# Mutations of a 90-residue minibinder against a Bacillales DUF664 protein

The target was a DUF664 domain-containing protein from Bacillales.

Target sequence: MNKTEYAWVRQTRGILFDFCGGLEPESLTRPLDGFGYASIRDMLVHTADCYRAWIGSFILSKTNKPLTPKEDIPNISLDGIRAIFDQADALVAELLGSPDSYMDEPIDKVIPWRTTGETLTITPRKLLMHTVTHEYHHKGQIVSMIRHLGYVPPNTDVLGTDD

Starting binder sequence: GKEEIEEFAKEFIKVIQEEMRKQPSDPEVEQEVDELIMGIIKLLQEGGSAEEVQAEFEKHKKALGDHFEPYKKPLEEHLEKAKELARKNQ

Modelled complex:
Amino acid sequence: MNKTEYAWVRQTRGILFDFCGGLEPESLTRPLDGFGYASIRDMLVHTADCYRAWIGSFILSKTNKPLTPKEDIPNISLDGIRAIFDQADALVAELLGSPDSYMDEPIDKVIPWRTTGETLTITPRKLLMHTVTHEYHHKGQIVSMIRHLGYVPPNTDVLGTDD
Amino acid sequence: GKEEIEEFAKEFIKVIQEEMRKQPSDPEVEQEVDELIMGIIKLLQEGGSAEEVQAEFEKHKKALGDHFEPYKKPLEEHLEKAKELARKNQ
């Protein structure tokens, strides 16, 4: 994945965020049956945290506490989540500045936020791909949640993005 | 005793980590499962009751929601073992 491809990812996320900004506040935070009693807000926080966890904490060693504290989640605003994604984008930009030798060299270490001492062996290239595709997995869920709430969701396909 | 709790803890961590490797990776879910495991172990180490062990389990089960399902069997099996250890050490 290169900077141009990641810019398309950011555009699709921006479309989703703009749409979510127009939702009724209760719709944004309503836990939905069939989605693990998660809300759209919860899914957005989770998705942003996955970037800070895998890119920021595991690959780049910036922190051992990458996840949003559970007590902060109920009161986080959409702008607060956007700020987390800004941090995620900065981490991805730093990683995409790395040479192929770094991107293709396996990291083998204890996962920093895991209290049981679980280890993982993976390349930065594969873990970046995992993180981006994981965002799209949850974007699909969020689009379905938008429909369940009675809205017509936006088009968030990469085909609809600008070059 | 202390030795039984240590043996339980090692087996509990091992079995659940094996299950976790089969699931899609999700840092929030993984952290919640870790907290469930370590919370139960801590209660056993501190002489907690079977009722306290059950309450700790239910708290994390609720927080996991649908993510609990892949872990249901091995977590419930170890919950019962933990409760037996808690009763034995009362």

All structures and outcomes described here were computed, and none was confirmed by experiment.

## Step 1: Asp26Ala

Asp26Ala, in a loop of the starting binder, was predicted to weaken binding. The aspartate had rested against the target's His46 and formed a hydrogen bond with it. Alanine's side chain cannot make that bond, and the mutant could not be placed reliably on the target, suggesting that this polar contact helped position the loop. The starting design remained the running best.

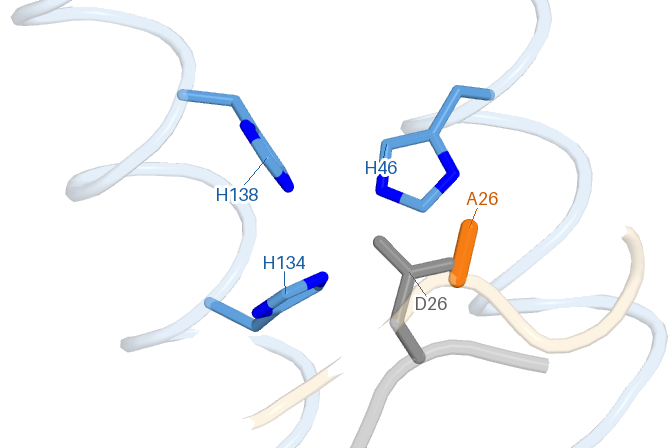
Asp26Ala is shown with the old side chain in gray, the new one in orange, and the target's His46, His134 and His138 in blue. Dashes in these pictures mark polar contacts in a single prediction; the discussion ignores those that don't recur across predictions.

## Step 2: Ser25Arg

With Ser25Arg, in the same loop, the modelled interface improved greatly. Serine had only grazed the target's Trp54, His130 and His134, whereas the long, positive arginine reached target Glu118 and formed a salt bridge. Elsewhere, binder His67 settled against target Tyr37.

These gains apparently outweighed the costs: Arg25 lay near the similarly charged target Arg114, binder Glu30 came close to target Glu118, and binder Gln17 lost its hydrogen bond to that glutamate. The mutation was carried forward.

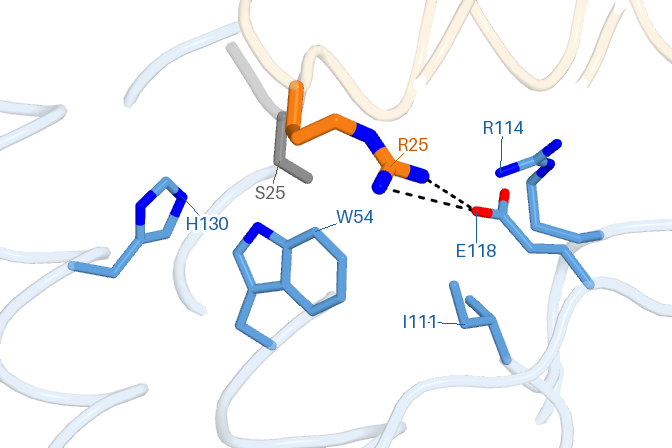
Ser25Arg is shown with the target's Trp54, Ile111, Arg114, Glu118 and His130.

## Step 3: Pro27Tyr

Pro27Tyr, at the start of the binder's second helix, was predicted to destabilize the complex severely relative to the new running best. Proline had nestled into a nonpolar patch formed by the target's Cys50, Ala53, Trp54, Leu67 and Trp113. Tyrosine lost touch with Ala53 and Leu67, though it gained a backbone hydrogen bond with target Arg114.

Binder Glu28 and Gln31 also gained hydrogen bonds, but Arg25 lost its salt bridge, Met20 left target Arg114, and Asp26 lost a hydrogen bond to target Tyr37. The large ring probably could not fit without displacing its neighbours. Proline was retained.

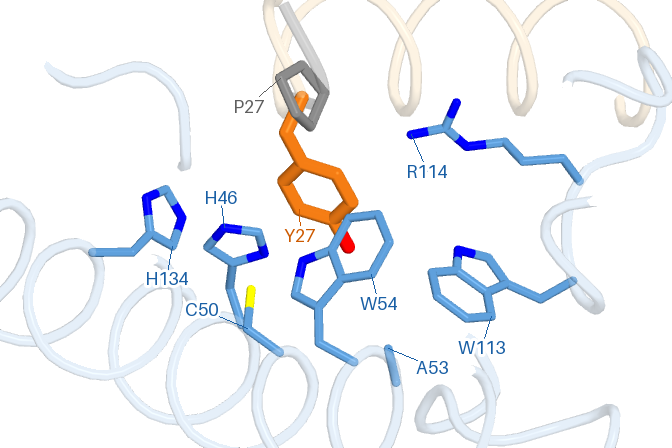
Pro27Tyr is shown with the old binder laid onto the new pose, near target residues including Cys50, Ala53, Trp54, Trp113 and Arg114.

## Step 4: Asp34Leu

Further along the second helix, Asp34Leu was expected to hurt binding badly. The aspartate had gripped a target loop through a salt bridge with Arg114 and hydrogen bonds to Thr116 and the backbone of Thr115. Leucine has no polar group to replace these bonds. The binder adopted a different pose, with Leu34 against the target's Val152 and Pro154, which suggests that it had lost an anchor. The mutation was dropped.

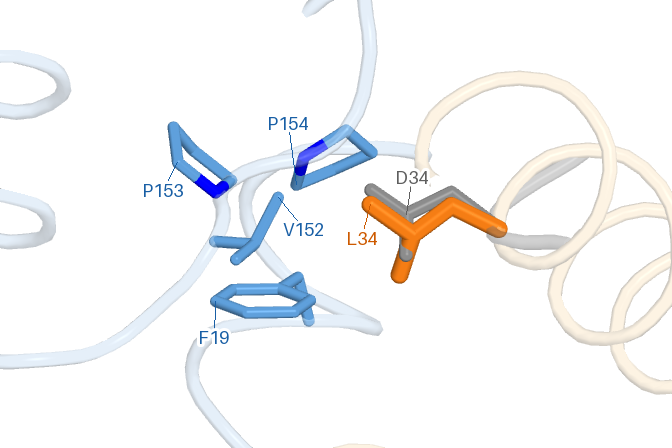
Asp34Leu is shown with the old binder laid onto the new pose, beside the target's Phe19, Val152, Pro153 and Pro154.

## Step 5: Arg21Lys

Arg21Lys, in the binder's first helix, was predicted to strengthen binding. Arginine had formed a salt bridge with target Glu118, which the shorter lysine only brushed, so the contacts do not explain the gain. One possibility is that binder Arg25 already satisfied Glu118 and another arginine crowded it. Lys21 joined Arg25 in the running best.

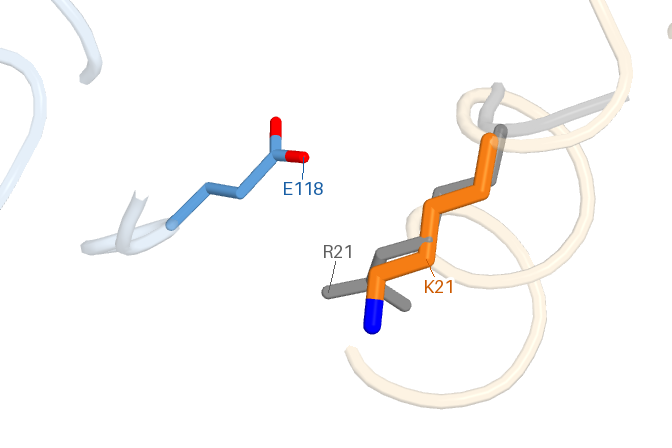
Arg21Lys is shown beside the target's Glu118.

## Step 6: Pro27Arg

The binder mutation Pro27Arg was predicted to impair binding severely. Proline's fit against the target's Trp54, Trp113 and their neighbours gave way to a complex with no dependable arrangement. A long, charged side chain is costly to remove from water and was probably a poor match for this nonpolar patch. The running best was unchanged.

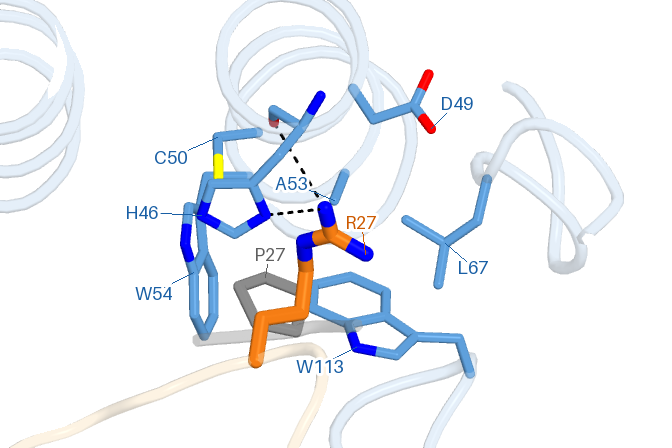
Pro27Arg is shown with target residues including Cys50, Ala53, Trp54, Leu67 and Trp113.

## Step 7: Lys10Glu

Lys10Glu reversed a charge on the binder's first helix, and the modelled interface improved. Neither residue made a consistent contact with the target, but binder Asp34 gained a hydrogen bond to the backbone of target Thr116. The effect was presumably indirect, perhaps through overall charge or a small shift of the helices; the contacts do not establish the cause. Glu10 was carried forward with Lys21 and Arg25.

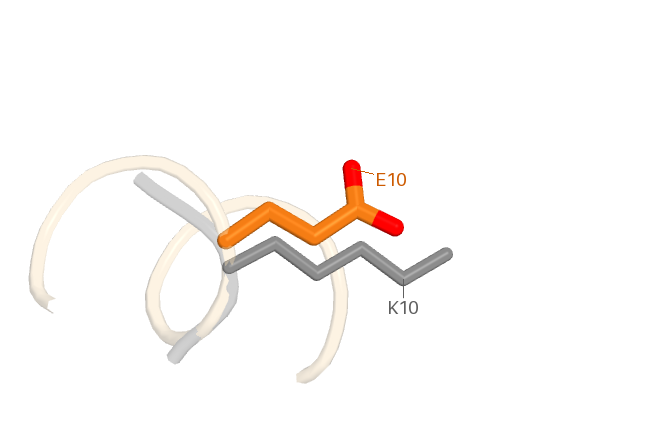
Lys10Glu is shown with no target residue close enough to be drawn.

## Step 8: Asp34Tyr

With Asp34Tyr in the binder, the modelled interface deteriorated sharply. The aspartate had been bonded to the target's Arg114, Thr115 and Thr116, and the tyrosine variant found no convincing placement. Tyrosine can form hydrogen bonds, but a neutral hydroxyl at the end of a bulky ring probably could not stand in for a compact carboxylate. Aspartate stayed.

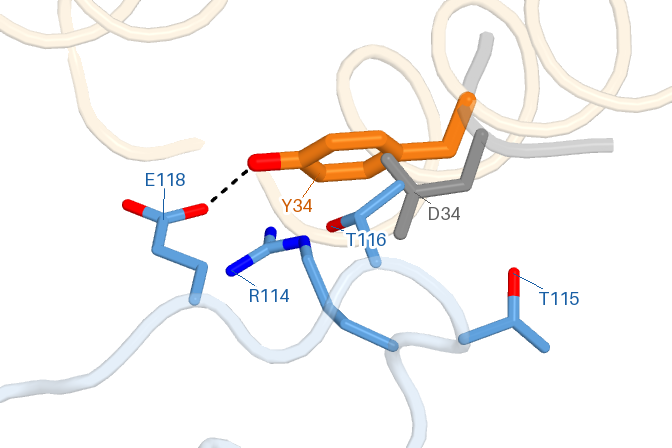
Asp34Tyr is shown with the target's Arg114, Thr115, Thr116 and Glu118.

## Step 9: Pro27Asn

Pro27Asn in the binder was predicted to weaken binding. Asparagine still touched the target's Leu67 and Trp113, but not Cys50, Ala53 or Trp54. Next door, binder Asp26 lost its hold on target His46 and His134, and binder Glu28 approached the like charge of target Asp49.

Together with the tyrosine and arginine variants, this suggests that the patch preferred a compact, nonpolar residue. Proline's rigid backbone may also have kept Asp26 in position. The mutation was set aside.

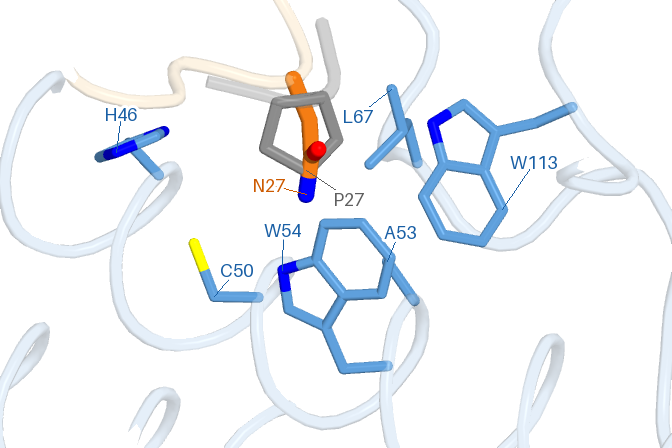
Pro27Asn is shown with the target's His46, Cys50, Ala53, Trp54, Leu67 and Trp113.

## Step 10: Asp34Asn

Asp34Asn in the binder was predicted to destabilize the complex greatly. Where aspartate had held the target loop from Arg114 to Thr116, asparagine left the binder's position uncertain. The amide has nearly the same shape as the carboxylate, but lacks its charge and replaces a hydrogen bond acceptor with a donor. Since leucine and tyrosine had removed the charge too, the carboxylate itself appeared to be the requirement. The running best kept Asp34.

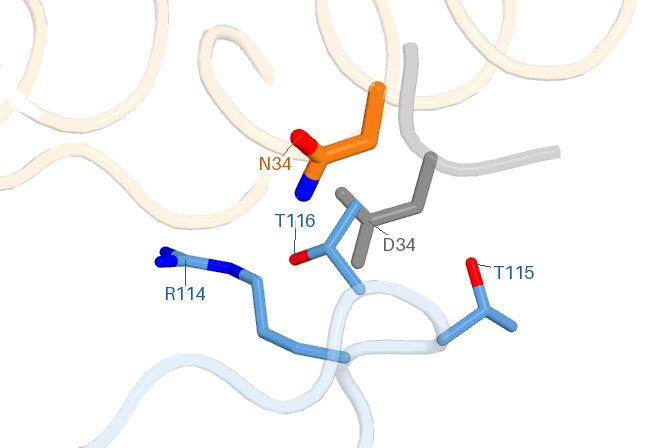
Asp34Asn is shown with the target's Arg114, Thr115 and Thr116.

## Step 11: Glu28Phe

Glu28Phe, early in the binder's second helix, was expected to hurt binding. Glutamate had lain against target His46 and formed hydrogen bonds with it and with target Tyr37. Phenylalanine stayed against His46 and reached target Ile73, but could not supply those bonds. Binder Asp26 also lost its bond to target His134, as did binder Asp34 to the backbone of target Thr116. The added nonpolar contact apparently did not repay these losses, and the mutation was not kept.

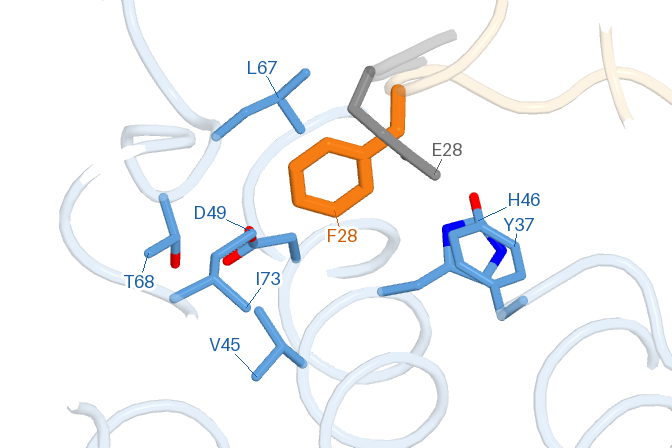
Glu28Phe is shown with target residues including Tyr37, His46, Leu67 and Ile73.

## Step 12: Glu28Ile

With Glu28Ile at the same position, the modelled interface deteriorated relative to the running best. Isoleucine touched the target's His46 and Leu67, but glutamate's hydrogen bonds disappeared, and binder Asp26 and Asp34 lost the same bonds as in the previous step. Similar results from an aromatic and a branched side chain point to lost polarity more than to a particular shape. Glutamate remained.

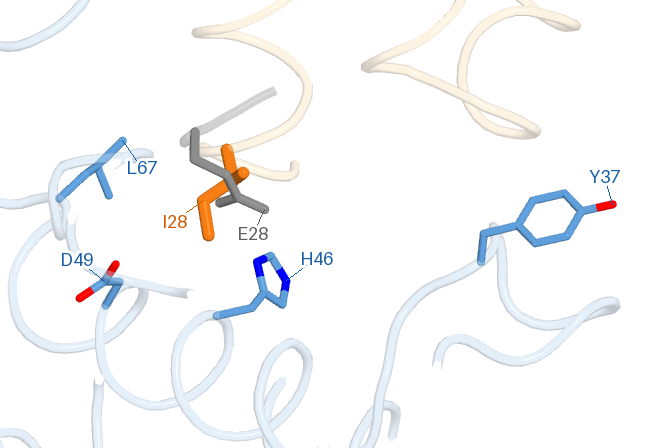
Glu28Ile is shown with the target's Tyr37, His46, Asp49 and Leu67.

## Step 13: Gln17Asn

Gln17Asn, in the binder's first helix, was predicted to impair binding. Glutamine had bonded to both the side chain and the backbone of target Thr116. Asparagine kept the former bond, stayed against target Glu118 and gained a bond to target Arg114, but missed the backbone.

Further away, binder Asp26 lost its bond to target His134, and binder Glu28 lost those to target Tyr37 and His46. The shorter amide may have drawn the binder out of alignment. The running best kept glutamine.

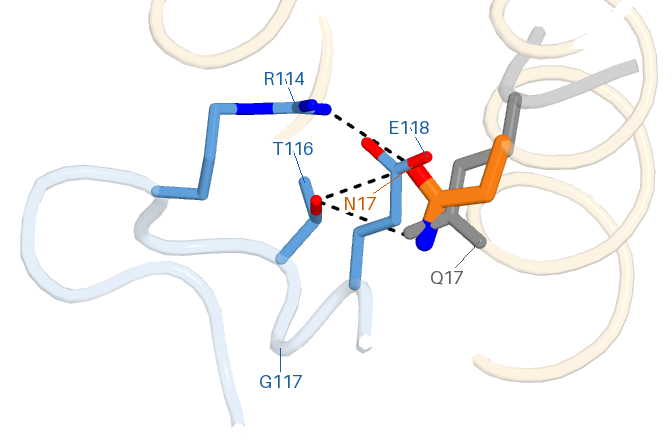
Gln17Asn is shown with the target's Arg114, Thr116, Gly117 and Glu118.

## Step 14: Lys83Leu

Lys83Leu, in the binder's fourth helix, left predicted binding essentially unchanged. Neither side chain engaged the target consistently, which probably explains why exchanging a charge for a nonpolar group mattered so little. The mutation was not carried forward.

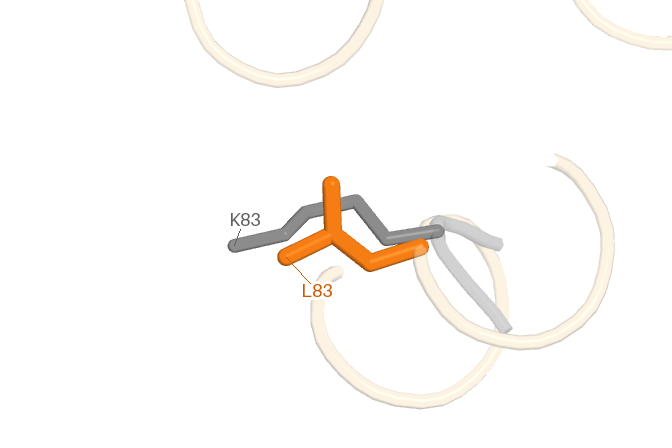
Lys83Leu is shown with no target residue near enough to appear.

## Step 15: Ile13Gly

Ile13Gly, in the binder's first helix, was predicted to weaken binding greatly. Isoleucine had pressed against target Thr116, while glycine made no lasting contact. Binder Ile37 also lost touch with Thr116, and binder Gln17 lost its bond to that residue's backbone. Removing the side chain probably opened the nonpolar cradle around the threonine, and glycine's flexibility may have loosened the helix as well. Isoleucine was retained.

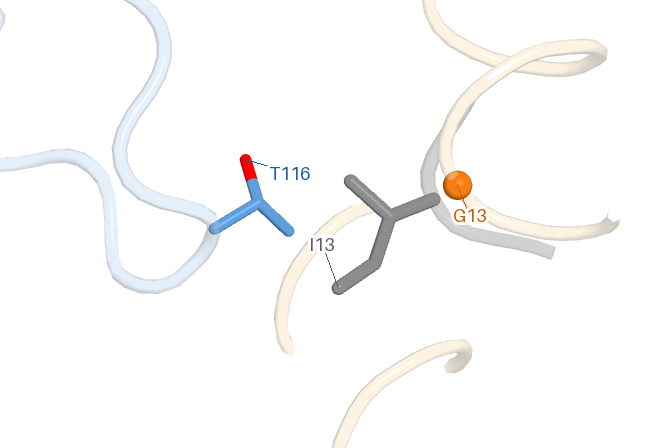
Ile13Gly is shown beside the target's Thr116.

## The overall best: Lys10Glu, Arg21Lys and Ser25Arg

The best variant combined Lys10Glu, Arg21Lys and Ser25Arg. Its interface was modelled with confidence, and it was predicted to bind far better than the starting design.

Best binder sequence: GKEEIEEFAEEFIKVIQEEMKKQPRDPEVEQEVDELIMGIIKLLQEGGSAEEVQAEFEKHKKALGDHFEPYKKPLEEHLEKAKELARKNQ

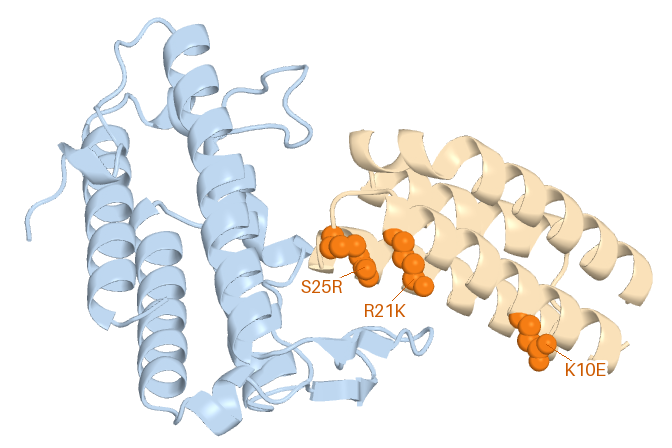
The whole complex is shown with the target in pale blue, the binder in pale orange, and the side chains from Lys10Glu, Arg21Lys and Ser25Arg as orange spheres.

## What this target wants from a binder

The predictions favored a close grip on the target loop from Arg114 to Glu118. Binder Asp34 was central, pairing its charge with Arg114 and accepting hydrogen bonds from the threonines. Target Thr116 was best served by nonpolar side chains at binder positions 13, 37 and 38, with Gln17 long enough to reach its backbone. Arginine at binder position 25 supplied a partner for target Glu118. With it present, lysine was preferred to arginine at 21, and glutamate to lysine at 10, for less certain reasons.

On the target's helices, the predictions favored compact, nonpolar Pro27 against the patch around Trp54. Its binder neighbours needed polar side chains, with Asp26 bonding to target His46 and His134, and Glu28 to target Tyr37 and His46. Binder Met20 and Glu30 against target Arg114, Glu32 and Glu35 against target Lys70, and His67 against target Gly36 and Tyr37 extended the interface, though no mutation tested them.

The predictions argued most strongly against neutralizing binder position 34, putting a large side chain at 27, or reducing 13 to glycine. They also disfavored asparagine at 17 or 27 and nonpolar replacements at 26 or 28.